User: The target is a CRM domain-containing protein from Gammaproteobacteria.

Target sequence: MELNEAQRKRLRGRAHDLHPVVMIGQHGLKPTVLEEISSALDHHQLIKIKLNVGDRDLRDEMIEQVTQYSQSQLIQRIGNVAVLYRRNPDRPDILKEAI

Starting nanobody, numbered sequentially along the chain: EVQLVESGGGLVKPGGSLRLSCAASGFTASLATRAWFRQAPGKEREFVSAIHFTGRTLYARSVKGRFTISRDNAKNSLYLQMNSLRAEDTAVYYCAATYRISYDYTEDDMDYWGQGTLVTVSS

A model of the two together, with the target as the first chain:
């Protein structure tokens, strides 16, 4: 699913007060971590994850792999936090919800 | 289930070359650090080389400059090119893998192991 710039801006605004729901550290991108992320996206559609690894290039690569495997889109990246979006058609559309 | 299967071992003369392969199945190898370890008779298993999922490589001092680790993520394959082989390189070579992220890898860091392939360097 492709988001336009107005949709991305709206999602960034909605993400501002979110807290990270999944933390990735030395355990890496184990299948259980990827499943946890996918489950969180199913429930919330917009989530923050925290990457507790010190290397920025490693964090960037991890984010790329996560978005590819979860079929999500990167909305924003701030330090070691990434904001991910994946529409769940079985849930209300958060892009239509009042803030 | 995860499987790692090594191949390419054999008998080679000192100064010769061998290329080891490790085929992976049952997991996404491109997300893992993959490594080679070896065990000579009567010795503890020791680290040889690793390639991080980012492509960064590590080598034991005893093999640096002679061995080259590489991968083919499309085939879930790991390779070890061994050049300028010496008698002390004689060992069973093991493929190993982990999703764990570290700057130094020991055998205790590895989640998965192959059965090994024998390399004999002898006149």
């Amino acid at each position: 699913m492709e988001l336009n710039e107005a949709q991305r801006k709206r999602l960034r605004g909605r993400a501002h007060d979110l807290h990270p729901v999944v933390m990735i550290g030395q355990h890496g991108l184990k299948p259980t971590v990827l499943e946890e992320i996918s489950s969180a996206l199913d429930h919330h559609q917009l989530i923050k994850i925290k990457l507790n690894v010190g290397d920025r290039d490693l964090r960037d690569e991890m984010i790329e792999q996560v978005t590819q495997y979860s079929q999500s889109q990167l909305i924003q990246r701030i330090g070691n936090v990434a904001v991910l979006y994946r529409r769940n058609p079985d849930r209300p559309d958060i892009l239509k919800e009042a803030i | 289930e995860v499987q790692l299967v090594e191949s390419g071992g054999g008998l080679v003369k000192p100064g010769g070359s061998l290329r080891l392969s490790c085929a992976a199945s049952g997991f996404t190898a491109s997300l893992a650090t993959r490594a080679w370890f070896r065990q000579a008779p009567g010795k503890e298993r020791e680290f040889v080389s690793a390639i991080h999922f980012t492509g960064r490589t590590l080598y034991a001092r005893s093999v640096k400059g002679r061995f080259t680790i590489s991968r083919d993520n499309a085939k879930n394959s790991l390779y070890l090119q061994m050049n300028s082989l010496r008698a002390e390189d004689t060992a069973v070579y093991y493929c190993a893998a982990t999703y764990r992220i570290s700057y130094d890898y020991t055998e205790d860091d590895m989640d998965y192991w192959g059965q090994g392939t024998l390399v004999t360097v002898s006149s």

All structures and binding outcomes here are computed, not measured.

What does F53->Y in the binder's CDR2 do?

Reply: It ranks lower than the starting design, which remains the reference. The replacement adds a hydroxyl to the ring, but neither version has a reliable placement on the target, so contacts cannot explain the drop.

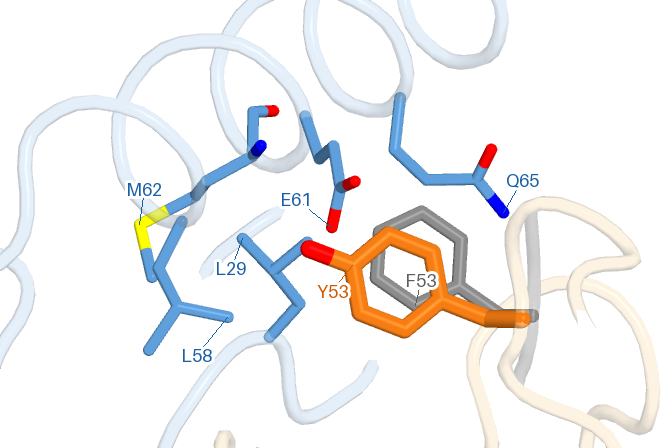
F53->Y near target L58, E61, M62 and Q65, with the old side chain gray, the new one orange and target residues blue. These views use one predicted model apiece and draw its polar contacts as dashes; only those that persist from model to model count as bonds in the text.

User: What about R100->S with I101->F in CDR3?

Reply: The pair ranks lower than the reference. The loop loses a positive charge and gains an aromatic ring, and its position on the target is uncertain before and after.

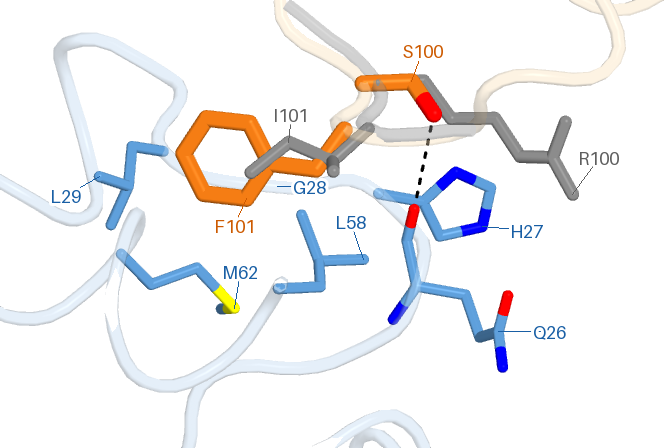
R100->S and I101->F, with target H27, L29, L58 and M62.

User: How do S30->F in CDR1 and F53->R in CDR2 fare?

Reply: They also rank lower. A small polar side chain becomes aromatic and an aromatic one becomes charged, with no dependable binding mode emerging to interpret.

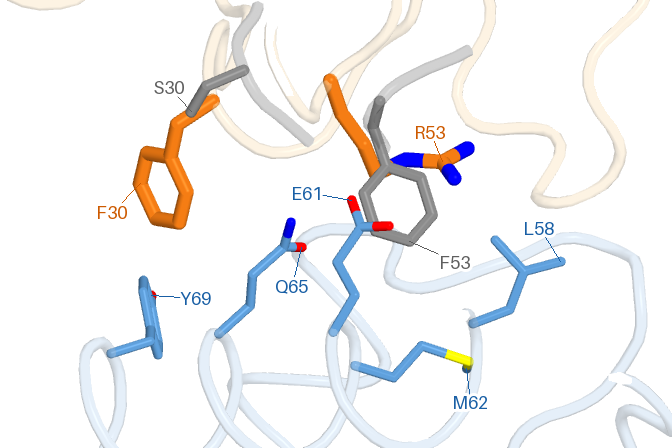
S30->F and F53->R near target E61, M62, Q65 and Y69.

User: And F53->W alone?

Reply: This step ranks lower, so the starting design is still the reference. Tryptophan offers a larger ring system, but the binder's placement stays unresolved.

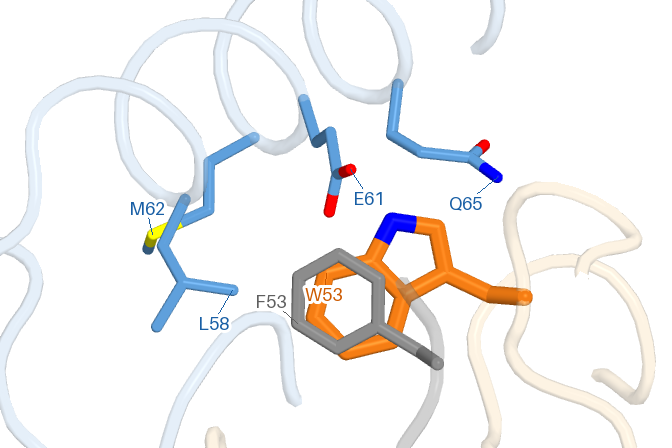
F53->W beside target L58, E61, M62 and Q65.

User: What happens with H52->R in CDR2?

Reply: The design ranks far higher and becomes the reference. Where the histidine version has no settled placement, binder R52 lies against E61 on a target helix and forms a salt bridge with it. Arginine is longer than histidine and reliably positive, so it plausibly reaches this carboxylate and helps fix the binder's orientation. As the only replacement, it earns the credit.

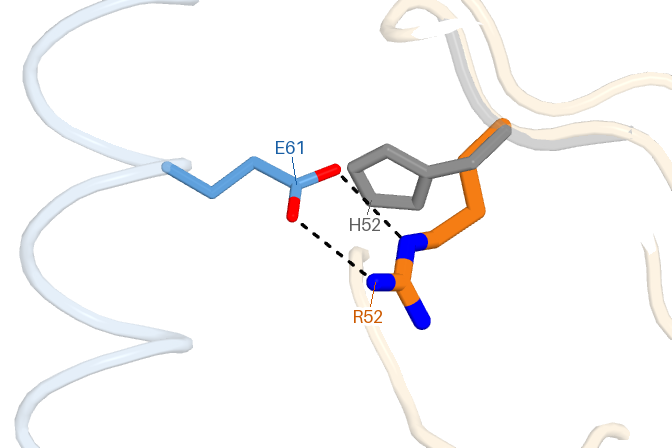
H52->R and target E61, with the old binder overlaid on the new pose.

User: With that carried forward, what do L31->N in CDR1 and Y99->H in CDR3 do?

Reply: Together they rank far lower. In the reference, binder L31 rests against target Q68 and Y69, while binder Y99 covers target L29, P31, L34 and Y69. Each also makes a backbone hydrogen bond to target Q65. The variant no longer docks convincingly. More polar side chains probably suit this largely hydrophobic patch poorly, though the two effects cannot be separated.

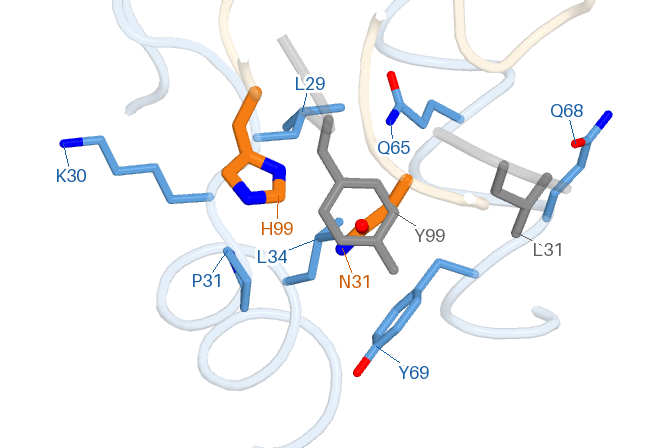
L31->N and Y99->H among target L29, P31, L34, Q65 and Y69.

User: How about D111->E and Y112->M in CDR3?

Reply: That combination ranks lower. Binder D111 forms a salt bridge with target K30 and contacts target P31, whereas the glutamate only grazes that lysine. Binder Y112 brushes target P31, and the methionine finds no lasting partner.

The pose also shifts. Binder Y99 gains contact with target K30, but binder L31 loses target Q68 and its hydrogen bond to target Q65, and binder F53 loses target E64. Keeping a charge does not guarantee keeping its salt bridge.

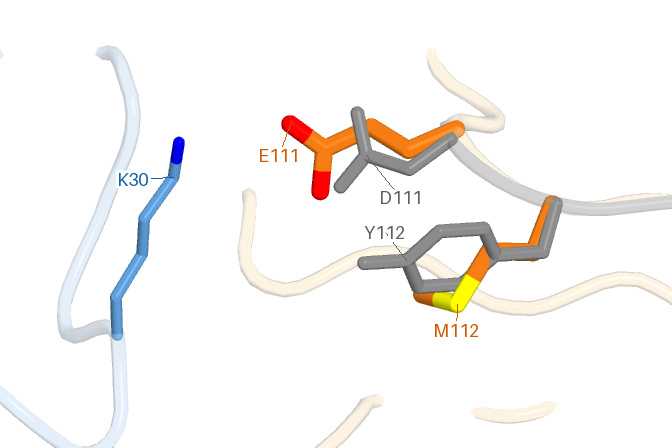
D111->E and Y112->M near target K30, with the old binder overlaid on the new pose.

User: What comes of I101->Q and Y103->W, also in CDR3?

Reply: The result ranks lower than the reference. Binder I101 sits against target E61, M62 and Q65. Glutamine keeps M62 and hydrogen bonds to Q65, but gives up E61. At binder position 103, tryptophan retains the hydrogen bond to target D55 and contact with target L58, while its other packing moves from target D55 to D57.

Elsewhere, target E61 loses its packing with binder R52 and its hydrogen bond with binder T54, and binder Y99 leaves target Y69. These losses may outweigh the new hydrogen bond.

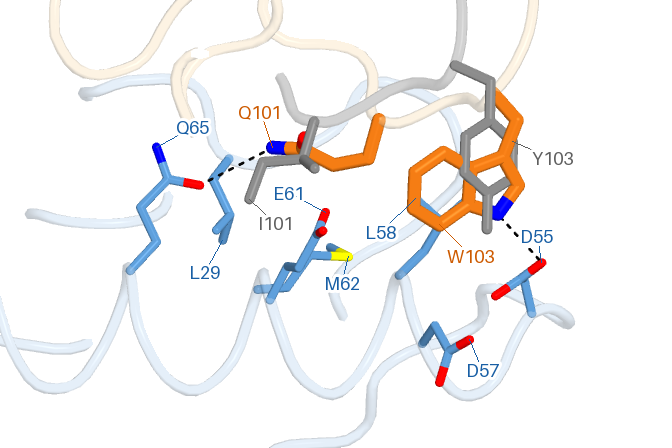
I101->Q and Y103->W, with target D55, D57, L58, M62 and Q65.

User: Suppose T28->G and A29->V in CDR1 come with I101->L in CDR3?

Reply: This step ranks higher, and all three replacements enter the reference. Binder T28 contacts target Y69, while the glycine only skims target P31. Binder position 29 has no stable contact either way. Binder L101 keeps target E61 and M62 but releases Q65.

Around them, binder F27 gains target P31, and binder L31 trades target Q68 for P31 and L34, although binder F53 loses target E61 and E64. A closer fit of CDR1 to the hydrophobic patch may explain the gain, but no single replacement can claim it.

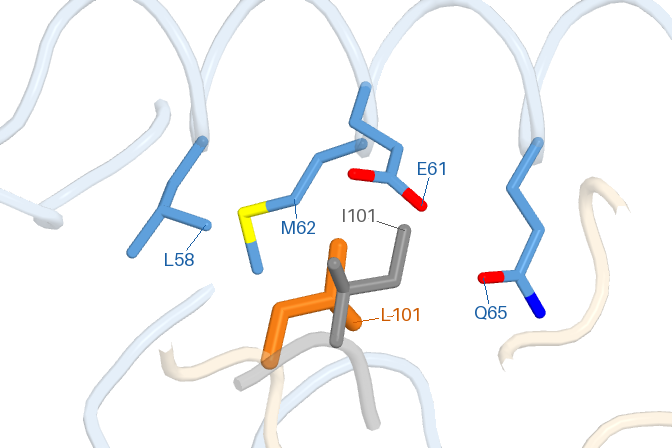
I101->L beside target L58, E61, M62 and Q65.

User: What about L31->V, F53->S and L101->Q, one in each CDR?

Reply: They rank far lower. Valine keeps binder L31's backbone hydrogen bond to target Q65 but loses its packing against target P31, L34 and Y69. Binder F53 contacts target Q65 and Q68, and serine reaches only Q65. Binder Q101 keeps target M62 and exchanges contact with E61 for a hydrogen bond to Q65. Binder F27 also comes away from target P31. Lost nonpolar packing is the likely shared cause.

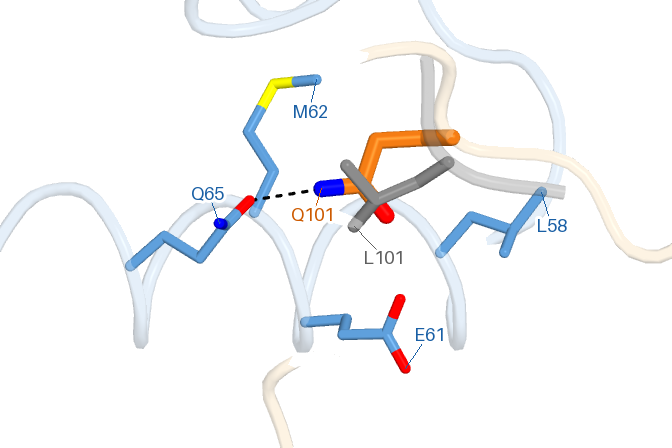
L101->Q near target L58, E61, M62 and Q65.

User: And L31->Y with F53->M?

Reply: Lower is where this pair ranks. Binder Y31 still meets target L34 and Y69, but lacks leucine's contact with target P31 and the backbone hydrogen bond to target Q65. Binder M53 keeps target Q65 and Q68 and adds Y69. Binder L101 gains target Q65 and binder Y103 gains target D57, while binder T54 stops packing against target E61. The additions apparently do not make up for the losses.

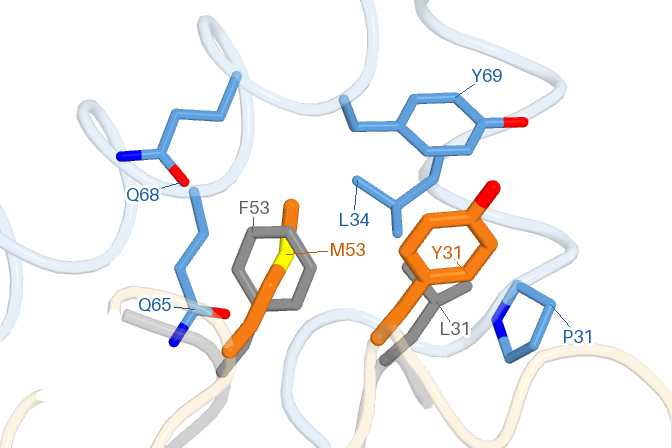
L31->Y and F53->M among target P31, L34, Q65, Q68 and Y69.

User: How do R34->K in CDR1 and Y103->K in CDR3 compare?

Reply: They rank higher, and both join the reference. Binder position 34 has no persistent target contact before or after. Binder Y103 rests only against target L58, whereas lysine keeps that contact, lies along target D55 and forms salt bridges with target D55 and D57. A hydrocarbon stem with a positive tip suits a leucine beside acidic residues. That is the likelier source of the gain, though it is not isolated from R34->K.

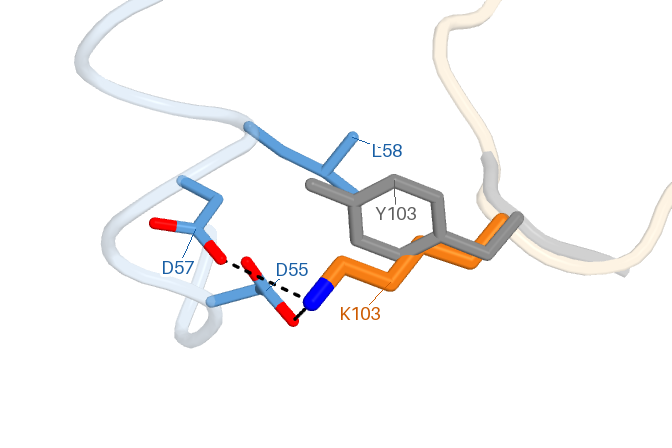
Y103->K with target D55, D57 and L58.

User: What does Y99->R in CDR3 do by itself?

Reply: It ranks far lower. Binder Y99 lies across target L29, K30 and P31, and its backbone hydrogen bonds to the backbone of target L29. With arginine, the binder has no trustworthy placement. The ring probably supplies a surface this stretch needs, and a positive charge near target K30 may add repulsion.

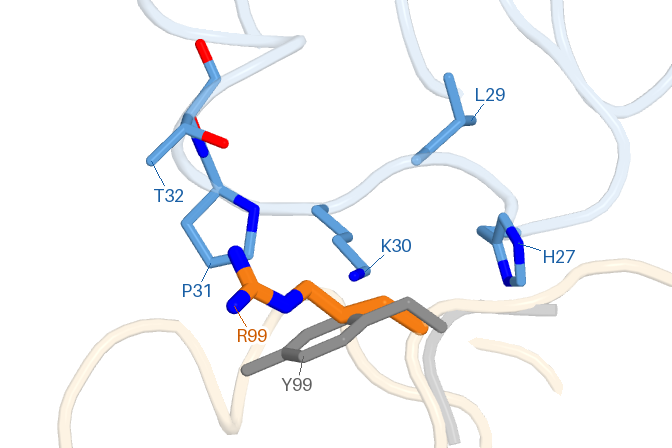
Y99->R overlaid on the earlier pose, near target L29, K30 and P31.

User: What about R52->S and T54->D in CDR2, plus S102->D in CDR3?

Reply: The trio ranks far lower. In the reference, binder R52 forms its salt bridge with target E61, binder T54 hydrogen bonds to that glutamate and also contacts target E64, and binder S102 lightly brushes target L58. The variant's docking becomes uncertain. Removing a positive charge and adding negative ones plausibly repels this acidic helix.

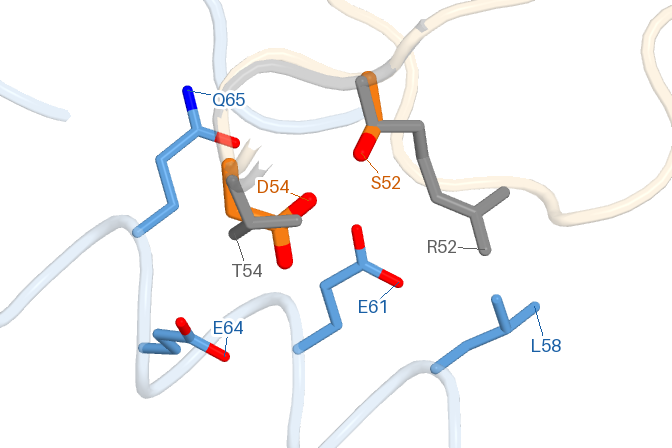
R52->S and T54->D overlaid on the earlier pose, near target E61, E64 and Q65.

User: And V29->A in CDR1 with R100->K in CDR3?

Reply: This ranks about level with the reference, which stays as it is. Binder position 29 again makes no steady contact. Binder R100 lies against target H27 and hydrogen bonds to it, while lysine keeps only the packing. That suggests the hydrogen bond and the valine matter little, unless the replacements offset each other.

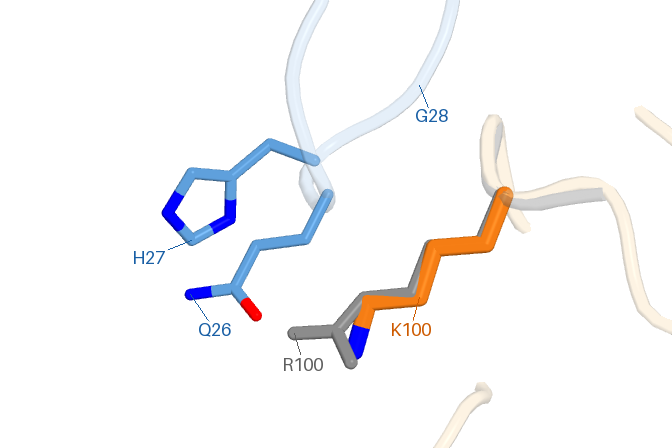
R100->K beside target Q26, H27 and G28.

User: How does Y99->K fare?

Reply: The design ranks far lower. Tyrosine's fit over target L29, K30 and P31 gives way to an unresolved binding mode. Lysine and arginine both remove the ring and add positive charge, so either feature could be responsible.

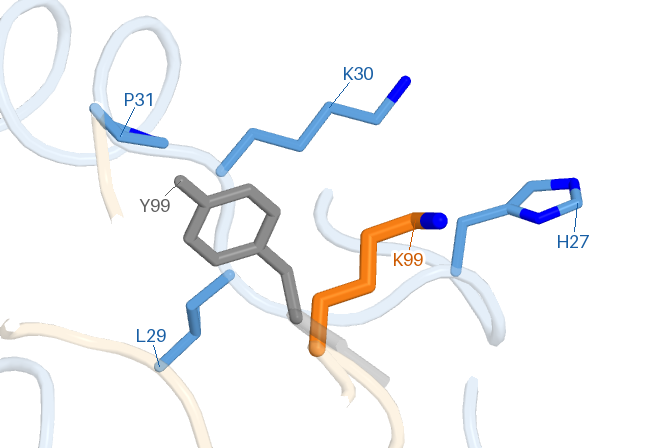
Y99->K with target H27, L29, K30 and P31.

User: What happens with F53->L, S102->I and K103->W?

Reply: These rank far lower as a group. They replace binder F53's ring against target Q65 and Q68, add bulk where binder S102 grazes target L58, and remove the charge that pairs with target D55 and D57. No reliable complex is predicted, so the contacts cannot show which matters most.

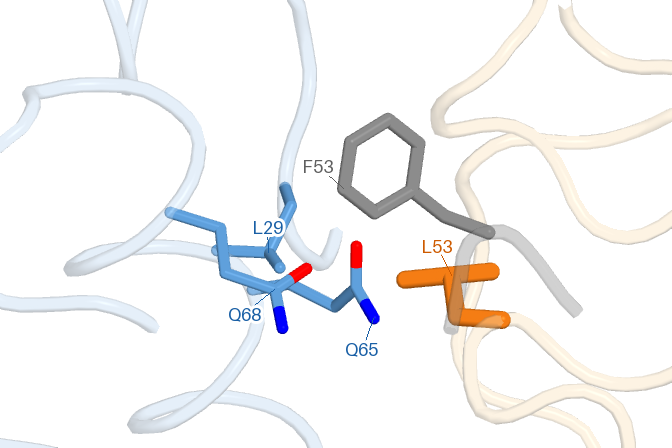
F53->L near target L29, Q65 and Q68.

User: What about R52->S, S102->G and K103->Y?

Reply: This step ranks far lower, leaving the reference unchanged. Binder S52 hydrogen bonds to target E61 in place of arginine's salt bridge and packing. Binder G102, like the serine, only skims target L58. Binder Y103 contacts target D55 and L58 and hydrogen bonds to D55, but the salt bridges to D55 and D57 are gone. Neutral hydrogen bonds seem a poor substitute for charge pairing here, though glycine's flexibility may contribute.

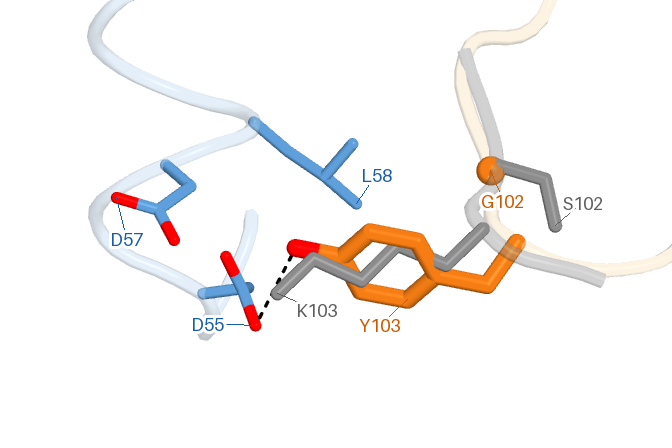
S102->G and K103->Y, with target D55, D57 and L58.

User: Which design is best overall, and what does this target want?

Reply: The best carries T28->G, A29->V, R34->K, H52->R, I101->L and Y103->K. It ranks far higher than the start and has a confidently predicted interface.

Its sequence: EVQLVESGGGLVKPGGSLRLSCAASGFGVSLATKAWFRQAPGKEREFVSAIRFTGRTLYARSVKGRFTISRDNAKNSLYLQMNSLRAEDTAVYYCAATYRLSKDYTEDDMDYWGQGTLVTVSS

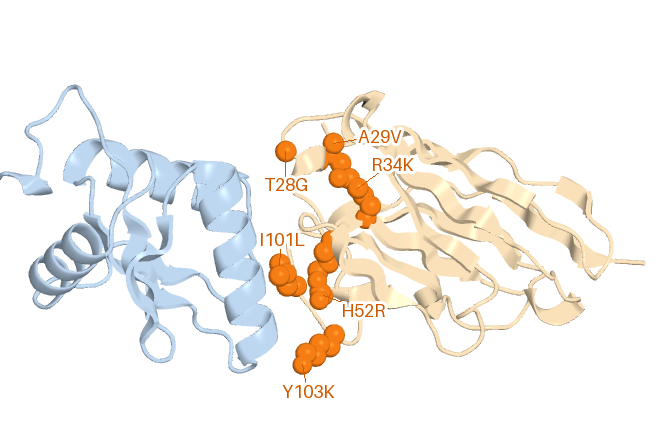
The whole final complex, with the target pale blue, the binder pale orange and side chains that differ from the start as orange spheres.

The predictions favor long, positive side chains facing the target's acidic residues: binder R52 and R56 at target E61, and binder K103 at target D55 and D57. Binder T54 adds a hydrogen bond to target E61. Of these, only R52's benefit is isolated, and R56 is never varied.

They also favor hydrophobic packing alongside those charges. Binder Y99 supplies a ring over target L29, K30 and P31, binder F27 meets target P31, and binder L31 fits target P31, L34 and Y69. Binder F53 covers target Q65 and Q68, and binder L101 sits against target E61 and M62. Binder R100, at target H27, appears to tolerate lysine.

The predictions argue against a positive residue at binder position 99. From combined replacements, they also disfavor neutral residues at binder positions 52 and 103, acidic ones facing the acidic helix, and smaller or more polar side chains at binder positions 31, 53 and 101.